# Nanobody substitutions against glucose 1-dehydrogenase

Target, glucose 1-dehydrogenase: MKRLVTVVTGGSRGIGAATCLRLAADGHDVVVGYLGDARAAEDVAEAVRRTGARSVCVQGDTSVEADVERLFAAAERQLGPVTGLVNNAGVTGPFGRLADADPADLRRVVEVNLLGTLLCSRRAAQVMAARGNGVIVNVSSSAAALGSPGDHVHYAATKAAVDTLTLGLAQELGPDGIRVNAVAPGVIDTEIHARTGDPDRPRRPAASIPLRRPGQPEEIAAAIAWLMSPEASYATGTVMRVSGGR

Starting binder, a nanobody: QVQLVESGGGLVQAGGSLRLSCAVSGRTIRQFTVGWFRQAPGKEREFVATIIARDGSTLYADSVKGRFTISRDTAKNMVFLQMNSLKIEDTALYYCAVDVNNYEGGFTGPLEYDYWGQGTQVTVSS

Backbone model:
Amino acid sequence: MKRLVTVVTGGSRGIGAATCLRLAADGHDVVVGYLGDARAAEDVAEAVRRTGARSVCVQGDTSVEADVERLFAAAERQLGPVTGLVNNAGVTGPFGRLADADPADLRRVVEVNLLGTLLCSRRAAQVMAARGNGVIVNVSSSAAALGSPGDHVHYAATKAAVDTLTLGLAQELGPDGIRVNAVAPGVIDTEIHARTGDPDRPRRPAASIPLRRPGQPEEIAAAIAWLMSPEASYATGTVMRVSGGR
Amino acid sequence: QVQLVESGGGLVQAGGSLRLSCAVSGRTIRQFTVGWFRQAPGKEREFVATIIARDGSTLYADSVKGRFTISRDTAKNMVFLQMNSLKIEDTALYYCAVDVNNYEGGFTGPLEYDYWGQGTQVTVSS
């Protein structure tokens, strides 16, 4: 009996947490990769287990090769051979203009968003190629196409690199039976809310989004789950924009 | 190279108020998320509140919602925690911390924060 075992990086909150739960409902056992919030990660794993799926949490920094090695070793020891990877861990880095950013902070953004994606994908490709099947979904951003001027152009650049990585890796791994795609979310309503008791505090304007609202993490998780599923059997190398039209 | 200095702690009766301050140097809080954490005797460090760099959005632990307010003064590079309706269980050492990565989706874990202050003691008496 072949079990679906999926590693989700950045799995403790937001899109990552919603993805863990959606994949569990779709019959995956799930590794919740996380860096800093063990309680949040364990809450996700417990919710996954309530669906009847197996789950483990693994702490690590995906930009560190030893941590990635430990992540995949734990997945295989506790759940079985890895069949899927969702690269969701990411940072925006310093908010503001590029000229105001400390170079060390820029280096870190590249390390997490690009090197971390490379290291996890490299390890997944090794395991999946040995078995002749697998699915990788990268969480990119609509910022990759839009540039994010004034906010975080460095972040946008790393997500554009992830988009190119997605295409190249899909072409390289297709003969090995491995599909590689990305989702590019727009503005997503995560757990962040203003809780000051001021109901008139301005929220981010939805007027620039054609669907007139931010997306929910579950809406992105649905797209990821479809790309992970057999229904997407001919989809590889695509970057699916899920942005409300933005 | 980032330093954080908390102040404003002290002894207060239950139902009272305190305002904690956190002075940050070495990085501008306009660019980075800042959070407050606390550690009660014999317990692990726990999340209290955070204010997000991008738009000043805030997040609170359930145990303090409606009673605590996080705010910032980016011109002075300071973050504040207004604590109202204090309870005996709020007694703890309070730390501020800055996340120089701005991790997507996660602001409540202590390991997501890179630089920490020394803490300021809050003691709530009956």

The site consists mostly of target loops, around G10–R13, L35–D37, G90–G96, G150–D151 and E191–A194, with helical residues including D105, R108 and Y155. The binder meets it with all three CDRs. Numbering runs sequentially along each chain, without an antibody numbering scheme.

All structures and all effects of sequence changes here are computed, not measured. Each candidate is made from and compared with the incumbent, the best design so far. Substitutions always refer to the binder.

## CDR1 and its neighbouring loops

Problem: Is F32->R + L59->H likely to make the binder stickier toward the target?

Solution: No, it is predicted to be far less sticky, and the starting design stays. In CDR1, F32 rests against target P94 and D105, while L59 in CDR2 touches target E191. The candidate has no reliable pose, so its contacts cannot be read. Replacing two hydrophobic side chains with polar ones may cost packing, but neither can be blamed alone.

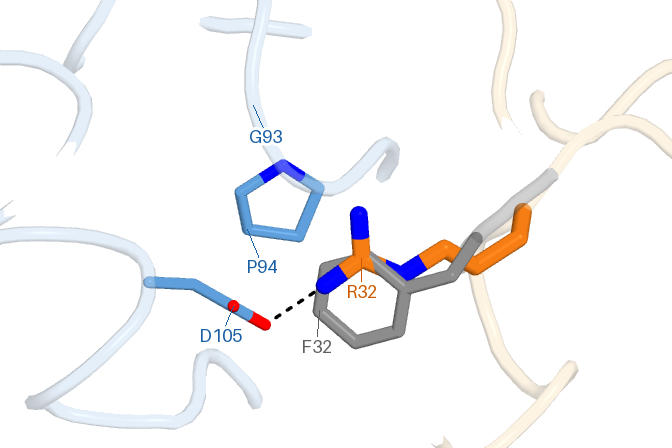
F32->R near target G93, P94 and D105, with the old side chain gray, the new one orange and target residues blue. Each close-up shows one of several predicted models, with close polar atoms joined by dashes; some don't hold up in repeat predictions, and the text doesn't count them.

Problem: If we swap in N102->G + T108->I, both in CDR3, does the binder hold on any differently?

Solution: Not really; predicted binding is about the same, and the incumbent stays. Glycine keeps the backbone hydrogen bond to target T92 but gives up asparagine's contacts with target G93. Isoleucine loses threonine's hydrogen bonds to target R13 and D37 and only grazes R13. Neither original side chain looks essential, though opposing effects could cancel.

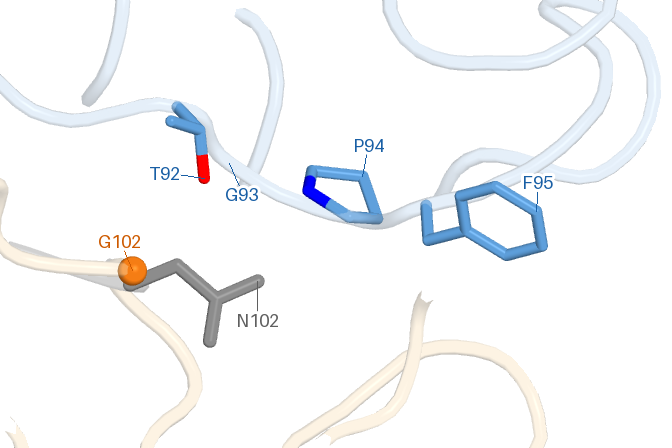
N102->G beside target T92, G93, P94 and F95.

Problem: True or false: G106->K changes binding very little.

Solution: True in the prediction, so it is not carried forward. This CDR3 glycine only brushes target R13 and E191. Lysine lies against E191 without forming a salt bridge. The pose shifts, and binder N102 trades contacts with target G93 for one with V91, apparently an even exchange.

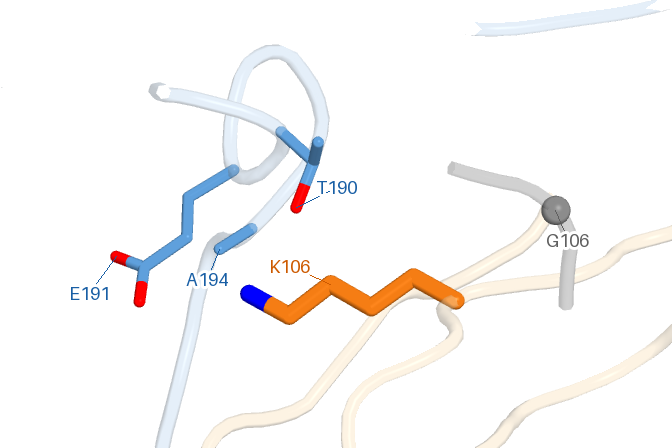
G106->K near target T190, E191 and A194, with the old binder laid onto the new pose.

## CDR2

Problem: Give me a call on D55->Y: keep, cut, or indifferent?

Solution: Keep; predicted binding improves, and this becomes the incumbent. Aspartate makes a salt bridge with target R204 and a backbone hydrogen bond to R201. Tyrosine instead packs against target F95. As the pose shifts, binder I52 also reaches F95, and binder R54 bonds to the backbone of target G150 and escapes the like charge of R204. Covering an aromatic ring and easing repulsion plausibly outweigh the lost salt bridge.

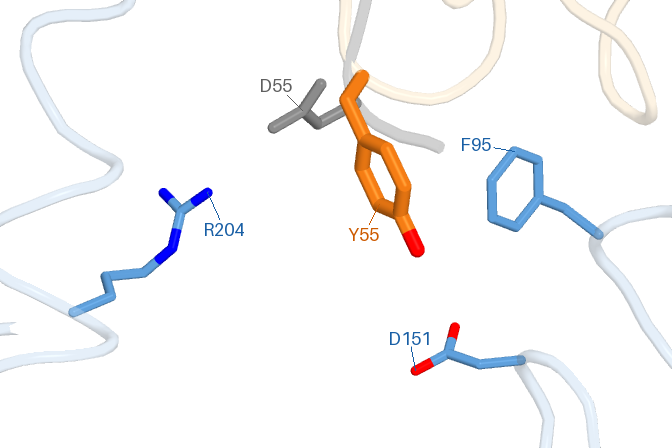
D55->Y with target F95, D151 and R204.

Problem: What does L59->A do to the binder's affinity?

Solution: Nothing meaningful; predicted affinity holds steady, and leucine stays. In the incumbent's pose, L59 touches target I192, and alanine still does. The rest of the leucine side chain seems to add little.

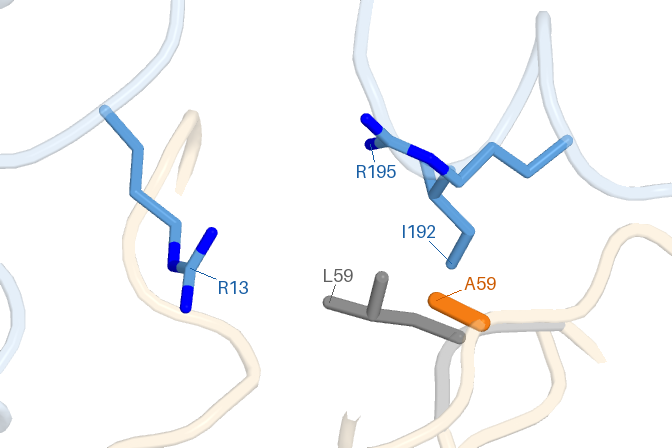
L59->A near target R13, I192 and R195.

## Contacts across CDR3 and CDR2

Problem: Is N101->W + T108->Y, both in CDR3, likely to make the binder stickier?

Solution: No, it is expected to be much less sticky, and the incumbent stays. Asparagine touches target V91 and pairs its backbone with G93. Tryptophan keeps both and also reaches target T92, A104, D105 and R108. Tyrosine remains against target R13 but exchanges threonine's hydrogen bond to D37 for one to E191. Binder E104 loses its packing against target T92. The added contacts do not explain the drop, though one or both rings may be too bulky.

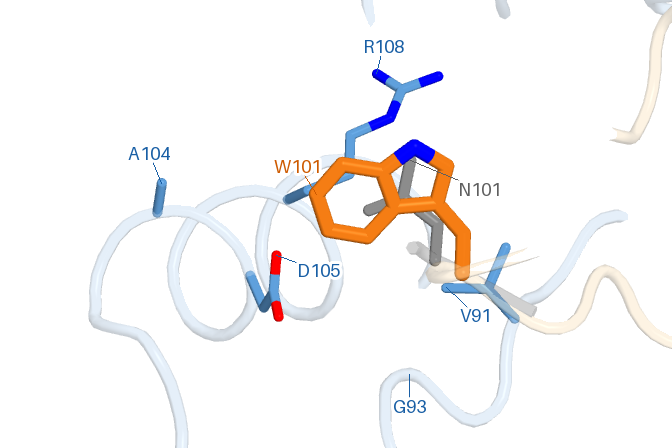
N101->W among target V91, G93, A104, D105 and R108.

Problem: If we swap in S57->D, does the binder hold on any differently?

Solution: Not really; the modelled hold is about the same, and serine stays. This CDR2 position trades contact with target I192 for contact with H193 and a salt bridge to R201. The charge pair may only repay the cost of taking aspartate out of water.

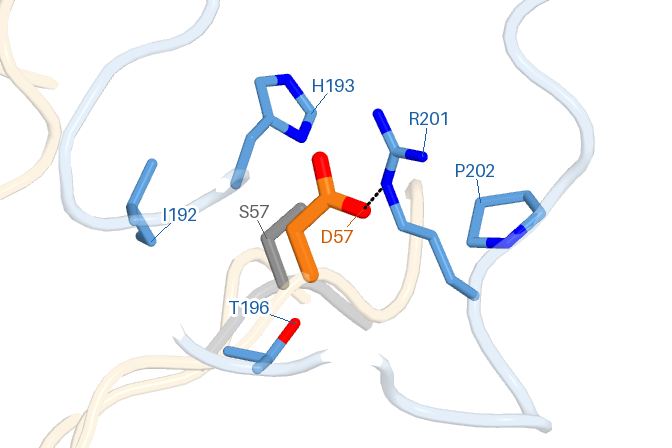
S57->D near target I192, H193, R201 and P202.

Problem: True or false: N102->R leaves binding nearly unchanged.

Solution: False; predicted binding deteriorates sharply, and asparagine stays. Arginine retains the hydrogen bonds to the backbone of target T92 and G93 and the contact with F95, and it adds contacts with T92. Elsewhere, packing is lost between binder R27 and target D102, and between binder E112 and target L35. These changes hardly account for so large a fall. A long, charged side chain may suit this loop poorly.

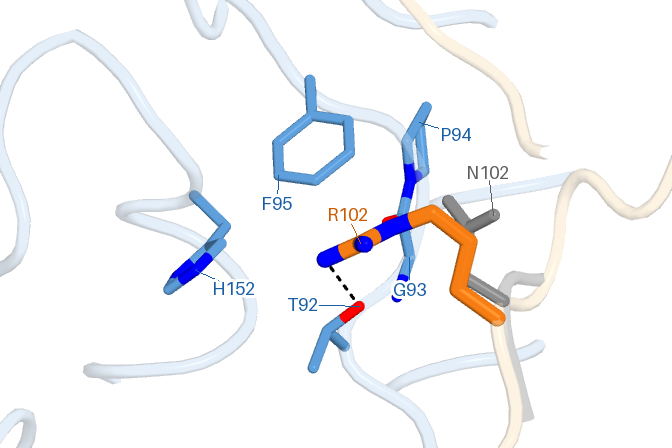
N102->R with target T92, G93, F95 and H152.

## CDR3 at the target's G10–R13 loop

Problem: Keep, cut, or indifferent on G105->D?

Solution: Keep; computed binding improves, making this the incumbent. Glycine scarcely meets target S12 and R13, whereas aspartate packs against R13. A small acidic group plausibly suits the arginine and the backbone amides of this glycine-rich loop, although no salt bridge appears.

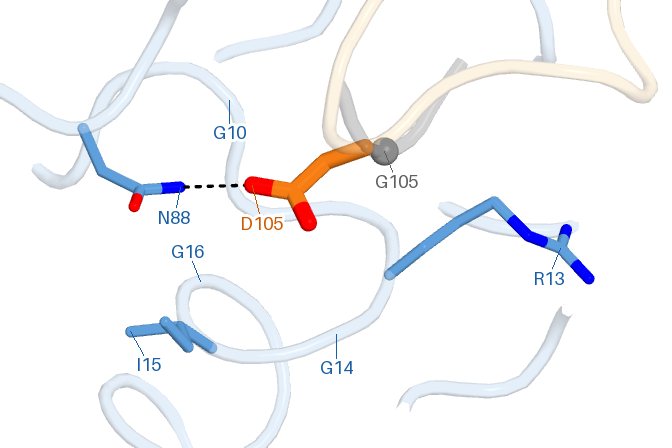
G105->D beside target G10, R13, G14 and I15.

Problem: What does D105->Y do to the binder's affinity?

Solution: It greatly lowers predicted affinity, so aspartate stays. Tyrosine touches target G10 instead of R13. Binder T108 also loses its packing against R13, and binder Y55 loses a hydrogen bond to target D151. With aspartate ahead of both glycine and tyrosine, this spot seems to favor a compact side chain with a negative charge.

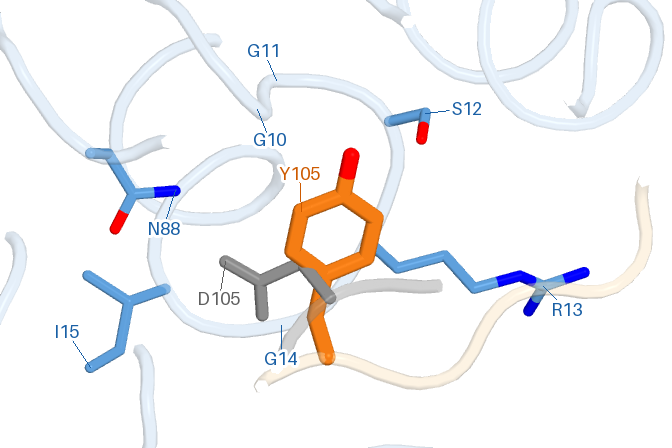
D105->Y beside target G10, S12, R13 and N88.

## Along the target's G90–F95 loop

Problem: Is Y55->R + N102->Y likely to make the binder stickier?

Solution: No, it is predicted to be far less sticky, and the incumbent stays. Both original residues touch target F95. Y55 also bonds to target D151, and N102 to the backbone of T92 and G93. No dependable pose emerges for the candidate. Losing the ring at binder position 55 or crowding position 102 could be responsible, but the pair cannot separate these causes.

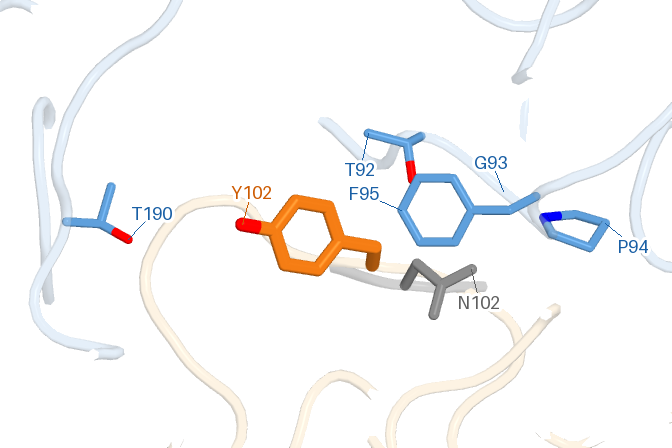
N102->Y near target T92, G93, P94 and F95.

Problem: If we swap in N101->L + T108->G, does the binder hold on any differently?

Solution: Yes, it is predicted to hold on better and becomes the incumbent. Leucine keeps asparagine's contacts with target V91, G93 and R108, and adds packing against target D105 and a backbone hydrogen bond to T92. Glycine gives up threonine's contact with target R13 but bonds to D37 through its backbone. Binder D105 gains hydrogen bonds to target S12, while binder Y55 and Y103 each lose a hydrogen bond. Better hydrophobic filling and a roomier loop are both plausible, so the credit belongs to the pair.

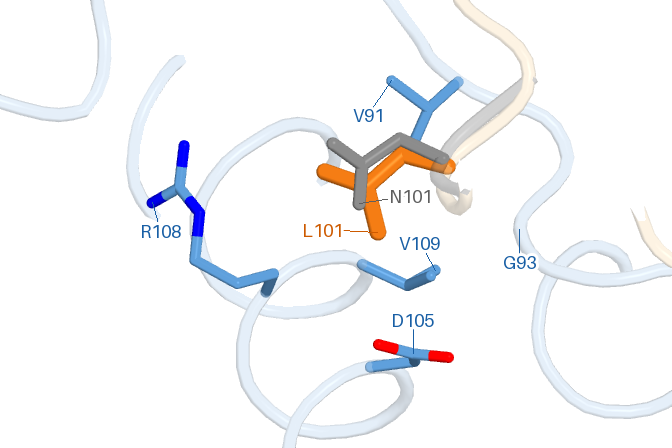
N101->L among target V91, G93, D105, R108 and V109.

Problem: True or false: E104->D + G106->R changes binding very little.

Solution: False; modelled binding deteriorates greatly, and the incumbent stays. Binder E104 packs along target G90–T92 and reaches Y155 with a hydrogen bond. Aspartate, one carbon shorter, keeps G90 and V91 and bonds to T92, but loses Y155. Arginine makes no lasting contact where glycine grazes target D37, and binder D105 loses target G10 and S12. Lysine was tolerated at position 106 in an earlier incumbent, which casts suspicion on the shortened acid without isolating it.

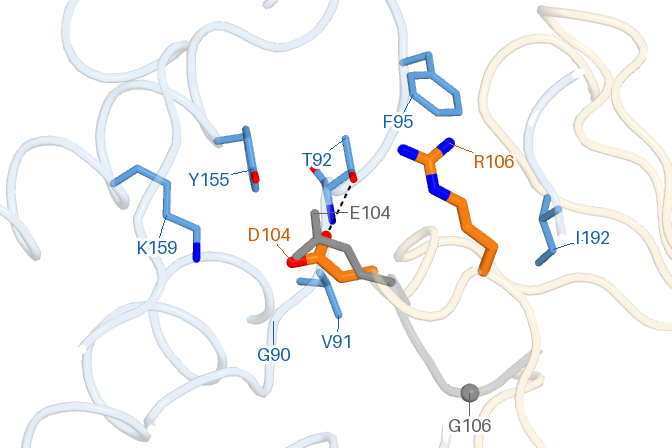
E104->D + G106->R, with target G90, V91, T92, Y155 and K159.

Problem: Give me a call on L101->D: keep, cut, or indifferent?

Solution: Cut; predicted binding worsens, and leucine stays. Aspartate gains a salt bridge with target R108 but loses leucine's packing against target D105 and its backbone bond to T92. Binder R27 also loses its salt bridge to target D102. A charge probably fits poorly between hydrophobic V91 and acidic D105 on the target, even with an arginine at hand.

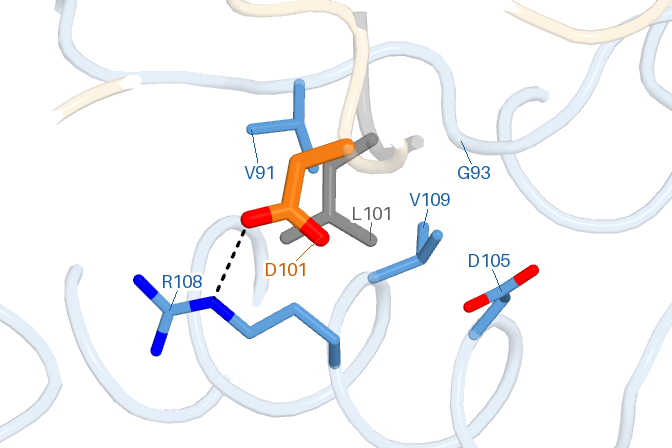
L101->D among target V91, G93, D105, R108 and V109.

## What the target wants

The best design carries D55->Y + N101->L + G105->D + T108->G. It is predicted to bind far better than the start, with a confidently modelled interface.

Final binder: QVQLVESGGGLVQAGGSLRLSCAVSGRTIRQFTVGWFRQAPGKEREFVATIIARYGSTLYADSVKGRFTISRDTAKNMVFLQMNSLKIEDTALYYCAVDVLNYEDGFGGPLEYDYWGQGTQVTVSS

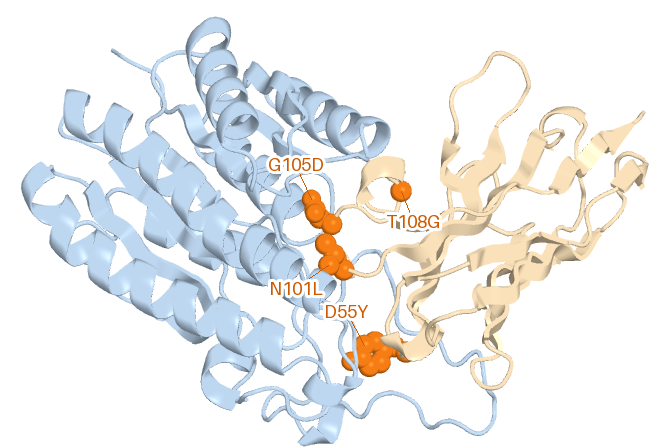
The whole final complex, with the target pale blue, the binder pale orange and side chains that differ from the start as orange spheres.

The predictions favor a CDR3 whose residues 101, 102 and 104 pair their backbone with target G90, T92 and G93. At binder position 101, they prefer leucine to aspartate against target V91. Position 102 appears to need a small residue, and position 104 probably needs glutamate's reach to target Y155. Aspartate is favored at binder position 105, beside target G10–R13, and glycine at 108 works together with L101.

In CDR2, the predictions favor tyrosine at 55, joining I52 and R54 around target F95, while R54 pairs with target D151. In CDR1, R27 retains salt bridges to target D102 and D105, though it was never varied. Binder positions 57, 59 and 106 each tolerate the one substitution tried alone there.

The predictions argue against arginine at binder position 102, tyrosine at 105, and large rings at 101 and 108 together. They also give little reason to chase salt bridges at the expense of packing: the new ones at 57 and 101 bring no predicted gain, while trading one for an aromatic contact at 55 does.